# A nanobody against a Streptomycetaceae methyltransferase

The target was a class I SAM-dependent methyltransferase from Streptomycetaceae.

Target sequence: MTSTSPTTGPDRWHHYGAAASNKSRSVGRFYWDWYQRIGPGDELLGDLTGRTVAELGAGAGHQAAYVAAELGAARVVAIDSSAAQHARSNNVYGDVCGLDFVLDDAAAYLRAHPGSLDVAYSVFGALDFTDPRALLPAAAAALRPGGFLVFSTLARYRTGAPPETQCRPADIATRMPDGGPGTMQRWVLGASVWGKLLDEHGFDLVDSDTVHDPGPDGGAPVATSLFRARRPSPWPEPPDPGMSPVNPWACATSSAT

Starting nanobody, numbered sequentially along the chain: EVQLLESGGGEVQPGGSLRLSCAASGFTFSNYWMSWYRQAPGKQREWVSHINTKGSANYAESVKGRFTISRDNAKNTLYLQMSSLRAEDTAVYYCARISITRDGGIDVWGQGTLVTVKP

Co-folded model of the target and the binder:
């Protein structure tokens, strides 16, 4: 089925990640940042041993495969709405134990699976491309009490244009499946807008930061916002060991605690 | 090969005007969003403005109302009309092509043209 069920119209992700690296396995590090070079790394996810985890907008599956193979999660659900990306990820990673690829709209999946997750995360994924007023309450419902939503998103448009001061999308340039030009919508929101949305939709913001990468040669500067948010629990829970009081945005070589 | 060649830089008094041009070649210009950036001495390169394929424009707050981006698809040329220039506008100005991948980043840079606003 082409991507017509939870999304209508052409798969605007058809050409994304068509490079040879997306057709073969990558067993690298986990990175939250755009160019995958300055971090932070997987430490923001906490201890995933034995936990059920979802990636919201998993793309070709490299990050979800790393989480399943290297971080001890009992189950990783890698959700993407692109039929092309879903096909690529199954082709490369379909045999990874504990990893399930789901072709669905992230909010729709989350609404259908209440209380099923310990951690949900997104790396420039569904939080950028789905209305947060639909996605955040769905994520809150899908997470168990005390569960975490952790995500990286653009702090400014890739052009450098300032983020939105209200919860609204803007058009960005994209390549249509036929190869021609088109547009798609992206939510590039200011940090205060994200904080307000998280609070309004059932999350306590635990940590946030903005990382500024001047860019490699040939790349533009990028600013990345990082958020770690907890679904409240009706009763006290022990602190999550992976939520150490040290700076959670330290590089991937930070202490093993 | 894809090229962007800026021209029109120079010296100007405060309050003056300049028009920058960027000649594009080696690609279908009308299919791409185009942009201007600038880099002052000792500072990071910063976004100034961009224009989509239909001529709709966005501007950095520091230049809004003073700068106008435009394009002529028949001539494969991008323009930046700068007016009410200030000393802080002194920089090398770069033309840039916005990628049509969904990341919206820059995939081609020009060589730059220097604009100096005398103190």
């Amino acid at each position: 089925m082409t991507s017509t069920s939870p999304t209508t119209g052409p798969d605007r992700w058809h050409h994304y990640g068509a490079a040879a690296s997306n057709k073969s396995r990558s067993v690298g590090r986990f990175y939250w940042d755009w160019y995958q070079r300055i971090g932070p790394g997987d430490e923001l996810l906490g201890d995933l041993t034995g936990r059920t985890v979802a990636e919201l907008g998993a793309g070709a599956g490299h990050q979800a495969a790393y989480v399943a193979a290297e971080l001890g999660a009992a189950r990783v659900v890698a959700i993407d709405s692109s039929a092309a990306q879903h096909a690529r990820s199954n082709n490369v990673y379909g045999d990874v134990c504990g990893l399930d690829f789901v072709l669905d709209d992230a909010a729709a999946y989350l609404r259908a699976h209440p209380g099923s997750l310990d951690v949900a995360y997104s790396v420039f994924g569904a939080l950028d491309f789905t209305d947060p007023r639909a996605l955040l309450p769905a994520a809150a419902a899908a997470l168990r009490p005390g569960g975490f939503l952790v995500f990286s998103t653009l702090a400014r448009y890739r052009t450098g244009a300032p983020p939105e001061t209200q919860c609204r999308p803007a058009d960005i340039a994209t390549r249509m499946p036929d190869g021609g030009p088109g547009t798609m919508q992206r939510w590039v929101l200011g940090a205060s807008v994200w904080g307000k949305l998280l609070d309004e939709h059932g999350f306590d913001l635990v940590d946030s930061d903005t990382v500024h990468d001047p860019g490699p040669d040939g790349g533009a500067p990028v600013a990345t916002s990082l958020f770690r948010a907890r679904r409240p629990s009706p009763w006290p829970e022990p602190p999550d060991p992976g939520m150490s009081p040290v700076n959670p945005w330290a590089c991937a070589t930070s202490s093993a605690t | 090969e894809v090229q962007l060649l800026e021209s029109g830089g120079g010296e100007v008094q405060p309050g003056g005007s300049l028009r920058l041009s960027c000649a594009a070649s080696g690609f279908t210009f009308s299919n791409y969003w185009m942009s201007w950036y600038r880099q002052a001495p000792g500072k990071q390169r910063e976004w100034v403005s961009h224009i989509n394929t239909k001529g709709s424009a966005n501007y950095a707050e520091s230049v809004k109302g003073r700068f106008t981006i435009s394009r002529d698809n028949a001539k494969n040329t991008l323009y930046l009309q700068m007016s009410s220039l200030r000393a802080e506008d002194t920089a090398v100005y770069y033309c840039a092509r916005i990628s049509i991948t969904r990341d919206g980043g820059i995939d081609v840079w020009g060589q730059g043209t220097l604009v100096t606003v005398k103190p």

All structures and binding effects described here were predicted by computation, and none was measured.

## Position 33 of CDR1

The first variant changed the binder's tryptophan 33 to leucine. In the starting design, which served as the baseline, Trp33 rested against Ile172 and Ala173 on a strand of the target. Predicted affinity decreased, and the baseline was kept. Leu33 only grazed target residues Asp171, Ala173 and Thr183, which suggested that a smaller, branched side chain could not cover the surface reached by the flat indole ring.

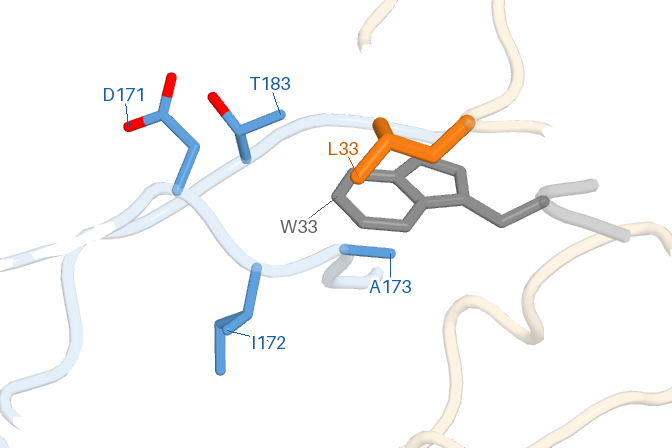
Tryptophan 33 to leucine, with the old side chain in gray, the new one in orange, and target residues Asp171, Ile172, Ala173 and Thr183 in blue. Each close-up shows one of several predicted models, with close polar atoms joined by dashes; the discussion ignores those that don't recur across predictions.

Mutating tryptophan 33 to tyrosine put a different aromatic group opposite the target's Ile172 and Ala173. Modelled binding was judged worse than that of the baseline, so the mutation was dropped. Tyr33 still lay against both residues, and its contacts alone did not explain the decline. A single ring may have covered the same partners less fully.

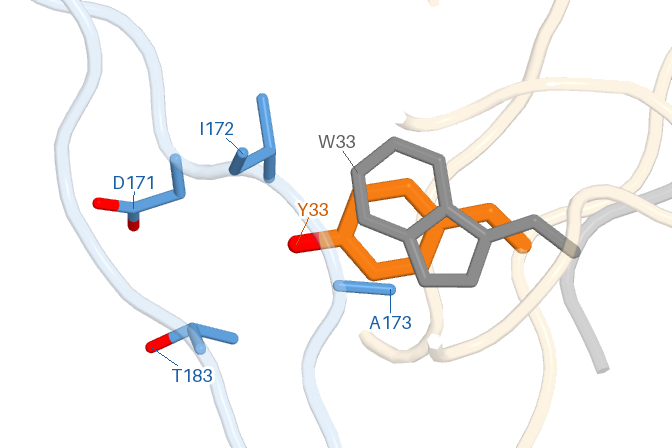
Tryptophan 33 to tyrosine, beside target residues Asp171, Ile172, Ala173 and Thr183.

The next variant took tryptophan 33 to alanine, placing a methyl group where the indole had met the target's Ile172 and Ala173. This pushed predicted binding sharply downward, and Trp33 stayed. The complex could not be modelled reliably, so no new contacts could be assigned. The size of the drop suggested that the ring was an important anchor.

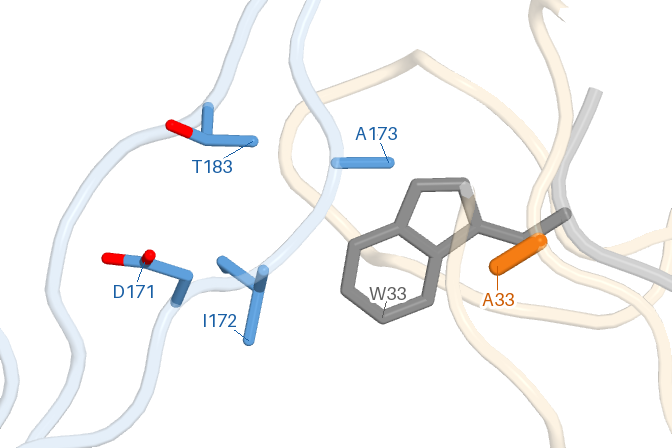
Tryptophan 33 to alanine, with target residues Asp171, Ile172, Ala173 and Thr183.

## The start of CDR3 and the adjoining CDR1 contact

In the binder's CDR3, serine 99 was mutated to methionine. The serine had only brushed the target's Ala173. The variant was predicted to engage the target less tightly than the baseline and was set aside. Despite its length, Met99 made the same marginal contact, while the binder's His50 and Ile100 lost their packing against target residues Thr159 and Arg175, respectively. The extra bulk may have disturbed the loop without finding a surface of its own.

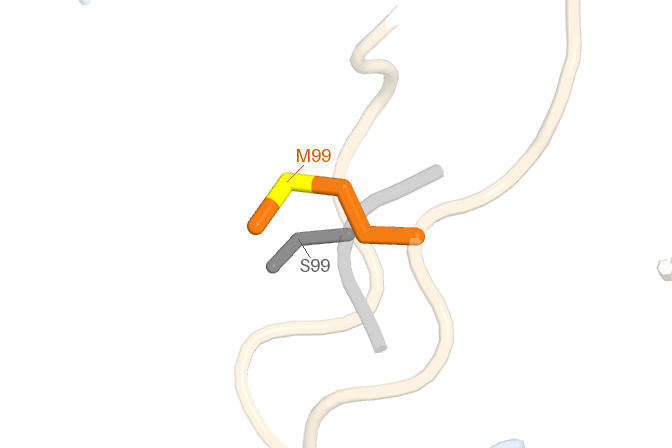
Serine 99 to methionine, with no target residue near enough to be drawn.

The neighbouring mutation, isoleucine 98 to asparagine, replaced a side chain that leaned on Thr159 in a target loop. The binder's computed hold became much looser, and Ile98 was retained. No trustworthy bound arrangement emerged. Because asparagine is similar in size but polar, the likely cost was the loss of nonpolar packing, either against Thr159 or within the binder.

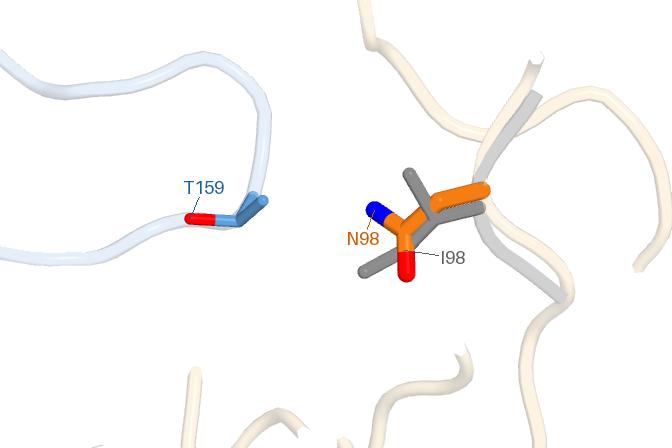
Isoleucine 98 to asparagine, next to the target's Thr159.

Back in CDR1, tryptophan 33 to aspartate introduced a negative charge where the ring had touched the target's Ile172 and Ala173. Predicted binding went down steeply, leaving the baseline unchanged. The binder could not be placed with confidence. A short carboxylate would be expected to suit these nonpolar partners poorly, and the target's nearby Asp171 may have repelled it.

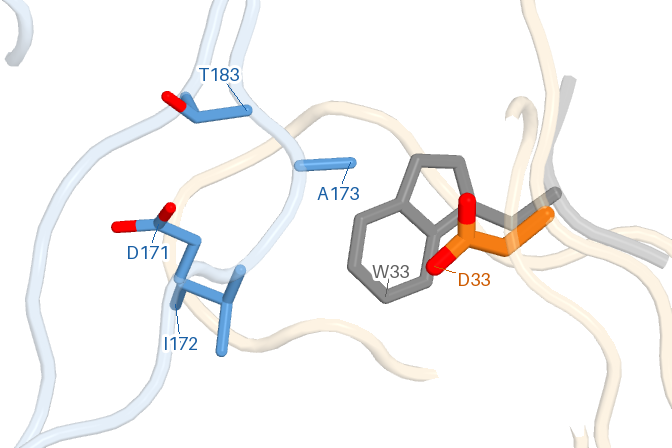
Tryptophan 33 to aspartate, with target residues Asp171, Ile172, Ala173 and Thr183.

Another variant changed tryptophan 33 to valine, offering a compact hydrocarbon to the ring's target partners, Ile172 and Ala173. Computed affinity decreased greatly, and the mutation was discarded. Again the model gave no dependable view of the complex. Together with the leucine result, this implied that hydrophobicity alone was insufficient and that the position needed reach and breadth.

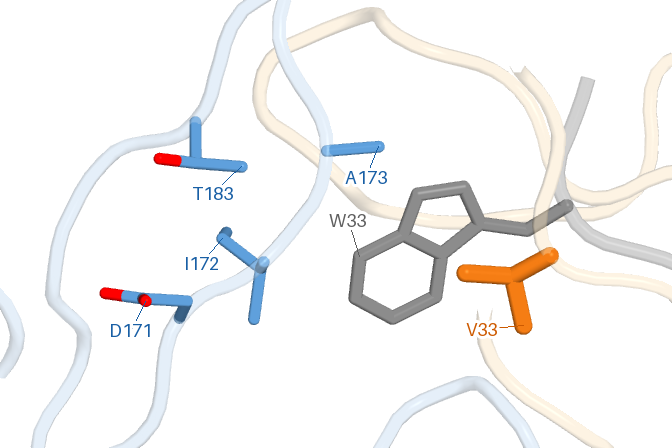
Tryptophan 33 to valine, alongside target residues Asp171, Ile172, Ala173 and Thr183.

## The middle of CDR3

The binder's isoleucine 100 was mutated to histidine. Ile100 had packed against the target's Thr174 and Arg175 and shared a backbone-to-backbone hydrogen bond with Arg175. Predicted binding was judged about equivalent, so the baseline stood. His100 kept the hydrogen bond but settled against the target's Pro181 instead, apparently trading one contact surface for another of similar value. The binder's His50 again parted from the target's Thr159, this time with no evident penalty.

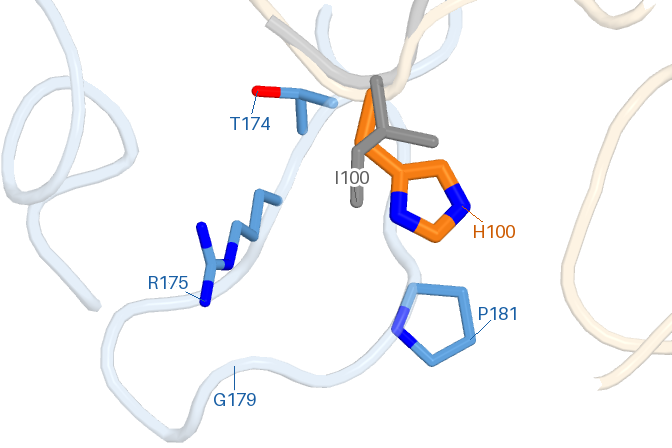
Isoleucine 100 to histidine, among target residues Thr174, Arg175, Gly179 and Pro181.

Two positions along, arginine 102 to isoleucine replaced a side chain that lay against the target's Trp13 and Tyr16. The mutation pushed predicted binding upward, and this variant became the baseline. Ile102 kept both aromatic partners and also reached the target's Phe129 and Met184. This largely nonpolar patch probably accommodated a branched hydrocarbon more readily than a charged group that is costly to remove from water. The gain came even though the binder's Trp47 and His50 both lost their packing against the target's Thr159.

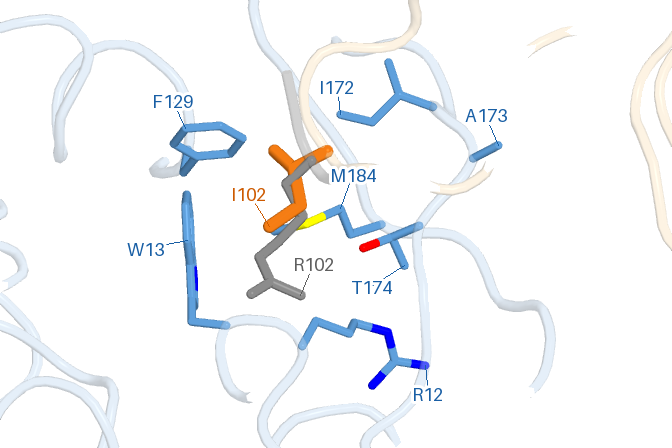
Arginine 102 to isoleucine, with surrounding target residues including Trp13, Phe129, Thr174 and Met184.

With Ile102 in place, the next variant changed isoleucine 100 to leucine. In this baseline, Ile100 packed against the target's Arg175 and held the backbone hydrogen bond to it. The binder bearing leucine was predicted to engage the target more tightly, and both mutations were carried forward. Leu100 preserved the bond and spread across target residues Thr174, Arg175 and Pro181. Nearby, the binder's Asp103 gained packing against the target's Arg158 and Arg186, as well as a salt bridge to Arg186. Moving the side chain's branch one carbon outward may have improved the local fit and let the loop settle.

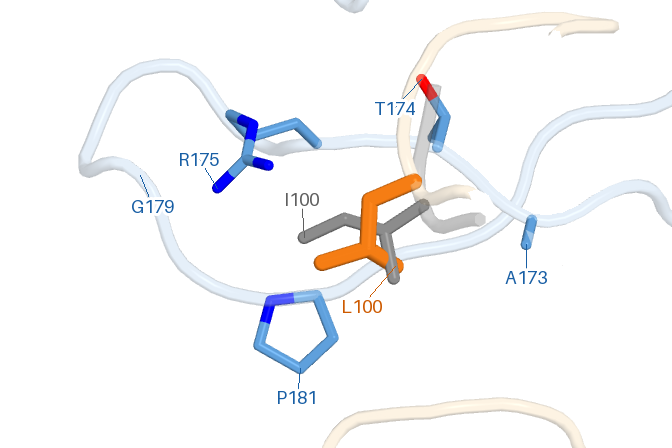
Isoleucine 100 to leucine, with target residues Ala173, Thr174, Arg175, Gly179 and Pro181.

## CDR1 and positions 101 and 103 of CDR3

On the doubly mutated baseline, tryptophan 33 was changed to phenylalanine. Trp33 by then rested against the target's Asp171, Ile172, Ala173 and Thr183. The modelled hold on the target loosened, and tryptophan was kept. Phe33 retained these partners except Asp171. Elsewhere, the binder's Leu100 lost its packing against the target's Thr174, as did the binder's Asp103 against the target's Arg158 and Arg186. The larger indole may therefore have helped to seat CDR3 as well as covering the strand.

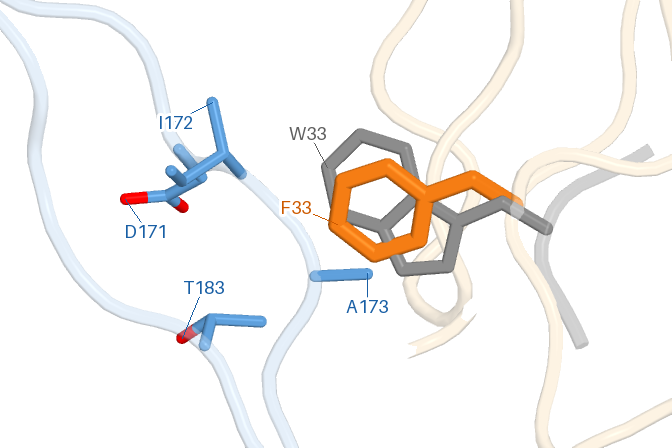
Tryptophan 33 to phenylalanine, facing target residues Asp171, Ile172, Ala173 and Thr183.

In CDR3, threonine 101 to tyrosine altered a residue that had only slight contact with the target's Ala173. Predicted binding went down, and the baseline remained. Tyr101 merely skimmed the target's Arg175. The binder's Leu100 stopped packing against that arginine, and its Asp103 exchanged packing against the target's Arg158 and Arg186 for contact with Tyr16. As at position 99, added bulk seemed to displace useful neighbours while contributing little itself.

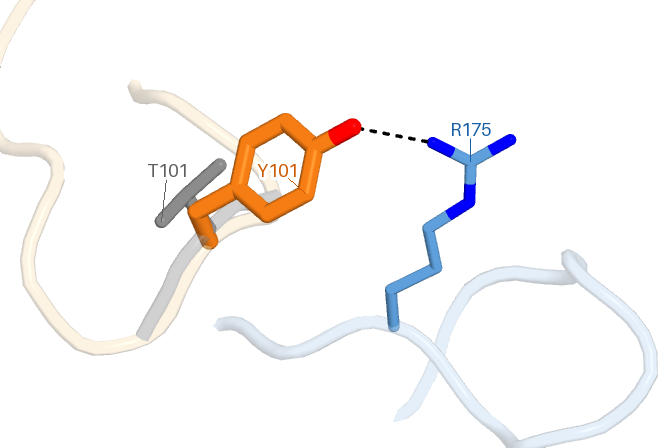
Threonine 101 to tyrosine, near the target's Arg175.

The binder's aspartate 103 was then mutated to tyrosine. Asp103 had packed against target residues Trp34, Arg158 and Arg186, with a backbone hydrogen bond to Arg158 and the salt bridge to Arg186. Predicted affinity decreased greatly, so aspartate stayed. Tyr103 kept the backbone bond and lay against the target's Trp13, Tyr16 and Trp34, but the salt bridge and the packing against both arginines disappeared. The binder's Trp33 also drew away from the target's Thr183. New aromatic contacts apparently could not repay the loss of a negative charge beside two arginines.

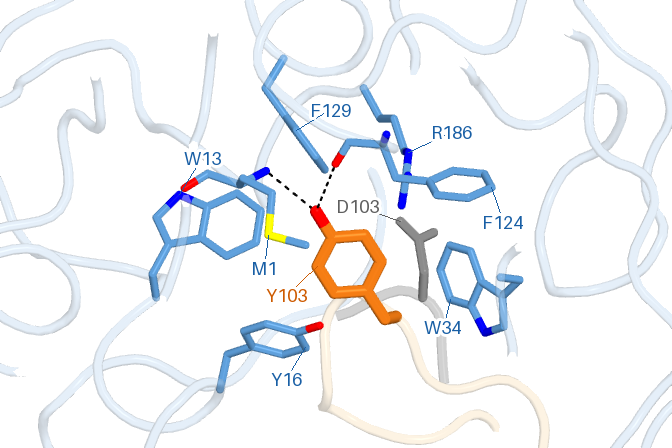
Aspartate 103 to tyrosine, with nearby target residues including Trp13, Tyr16, Trp34 and Arg186.

Tryptophan 33 to tyrosine was also tested on this baseline, where the indole touched the target's Asp171, Ile172, Ala173 and Thr183. Modelled binding was judged far worse, and the variant was not adopted. Tyr33 packed against only Ile172 and Ala173. The binder's Leu100 and Asp103 lost the same packing as in the phenylalanine variant, although Asp103 gained contact and a hydrogen bond with the target's Tyr16. The penalty exceeded that of the same mutation in the starting design, perhaps because more of the interface now depended on the tryptophan.

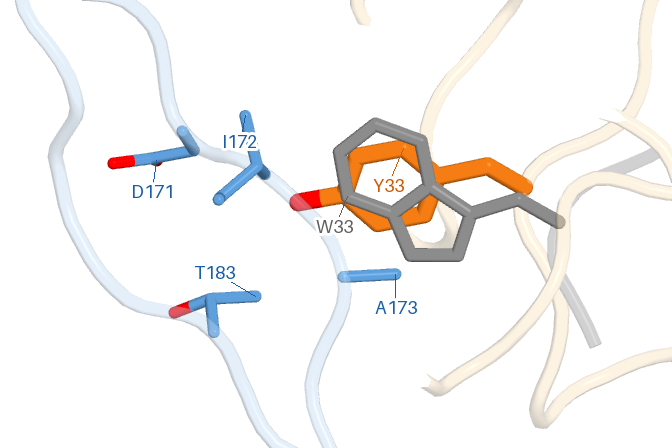
Tryptophan 33 to tyrosine, shown with target residues Asp171, Ile172, Ala173 and Thr183.

## The interface as a whole

The best design combined isoleucine 100 to leucine with arginine 102 to isoleucine. It was predicted to bind far better than the starting nanobody, and its interface was modelled with moderate confidence.

Final sequence: EVQLLESGGGEVQPGGSLRLSCAASGFTFSNYWMSWYRQAPGKQREWVSHINTKGSANYAESVKGRFTISRDNAKNTLYLQMSSLRAEDTAVYYCARISLTIDGGIDVWGQGTLVTVKP

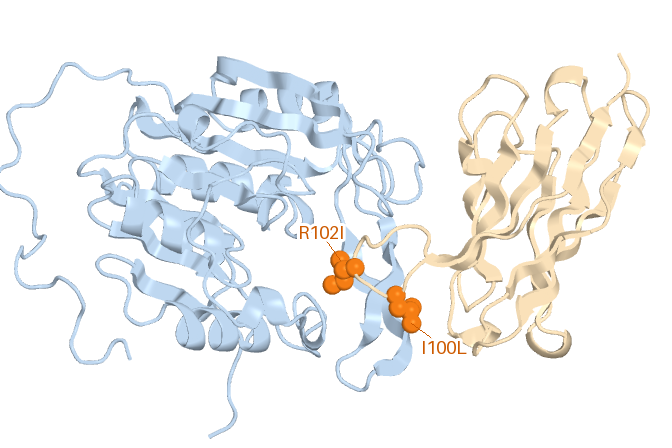
The whole final complex, with the target in pale blue, the binder in pale orange, and the side chains that differ from the start as orange spheres.

The predictions favored tryptophan at binder position 33, spread over the target's Asp171, Ile172, Ala173 and Thr183. Every replacement fared worse, including the smaller aromatics. At position 98 they preferred isoleucine to polar asparagine, opposite the target's Thr159. The binder's Asn31, Tyr37 and Trp47 also made contact, but their importance was not tested.

Further along CDR3, the predictions favored leucine at 100, with its backbone bonded to the target's Arg175 and its side chain reaching Thr174 and Pro181. At 102 they preferred isoleucine to arginine, and in the final model it met the target's Trp13, Tyr16, Thr174 and Met184. At 103 they favored aspartate, paired with the target's Arg186. The changes to avoid, by these predictions, were shrinking the binder's Trp33, making position 98 polar, adding bulk at the peripheral positions 99 and 101, and trading the charge at 103 for an aromatic ring.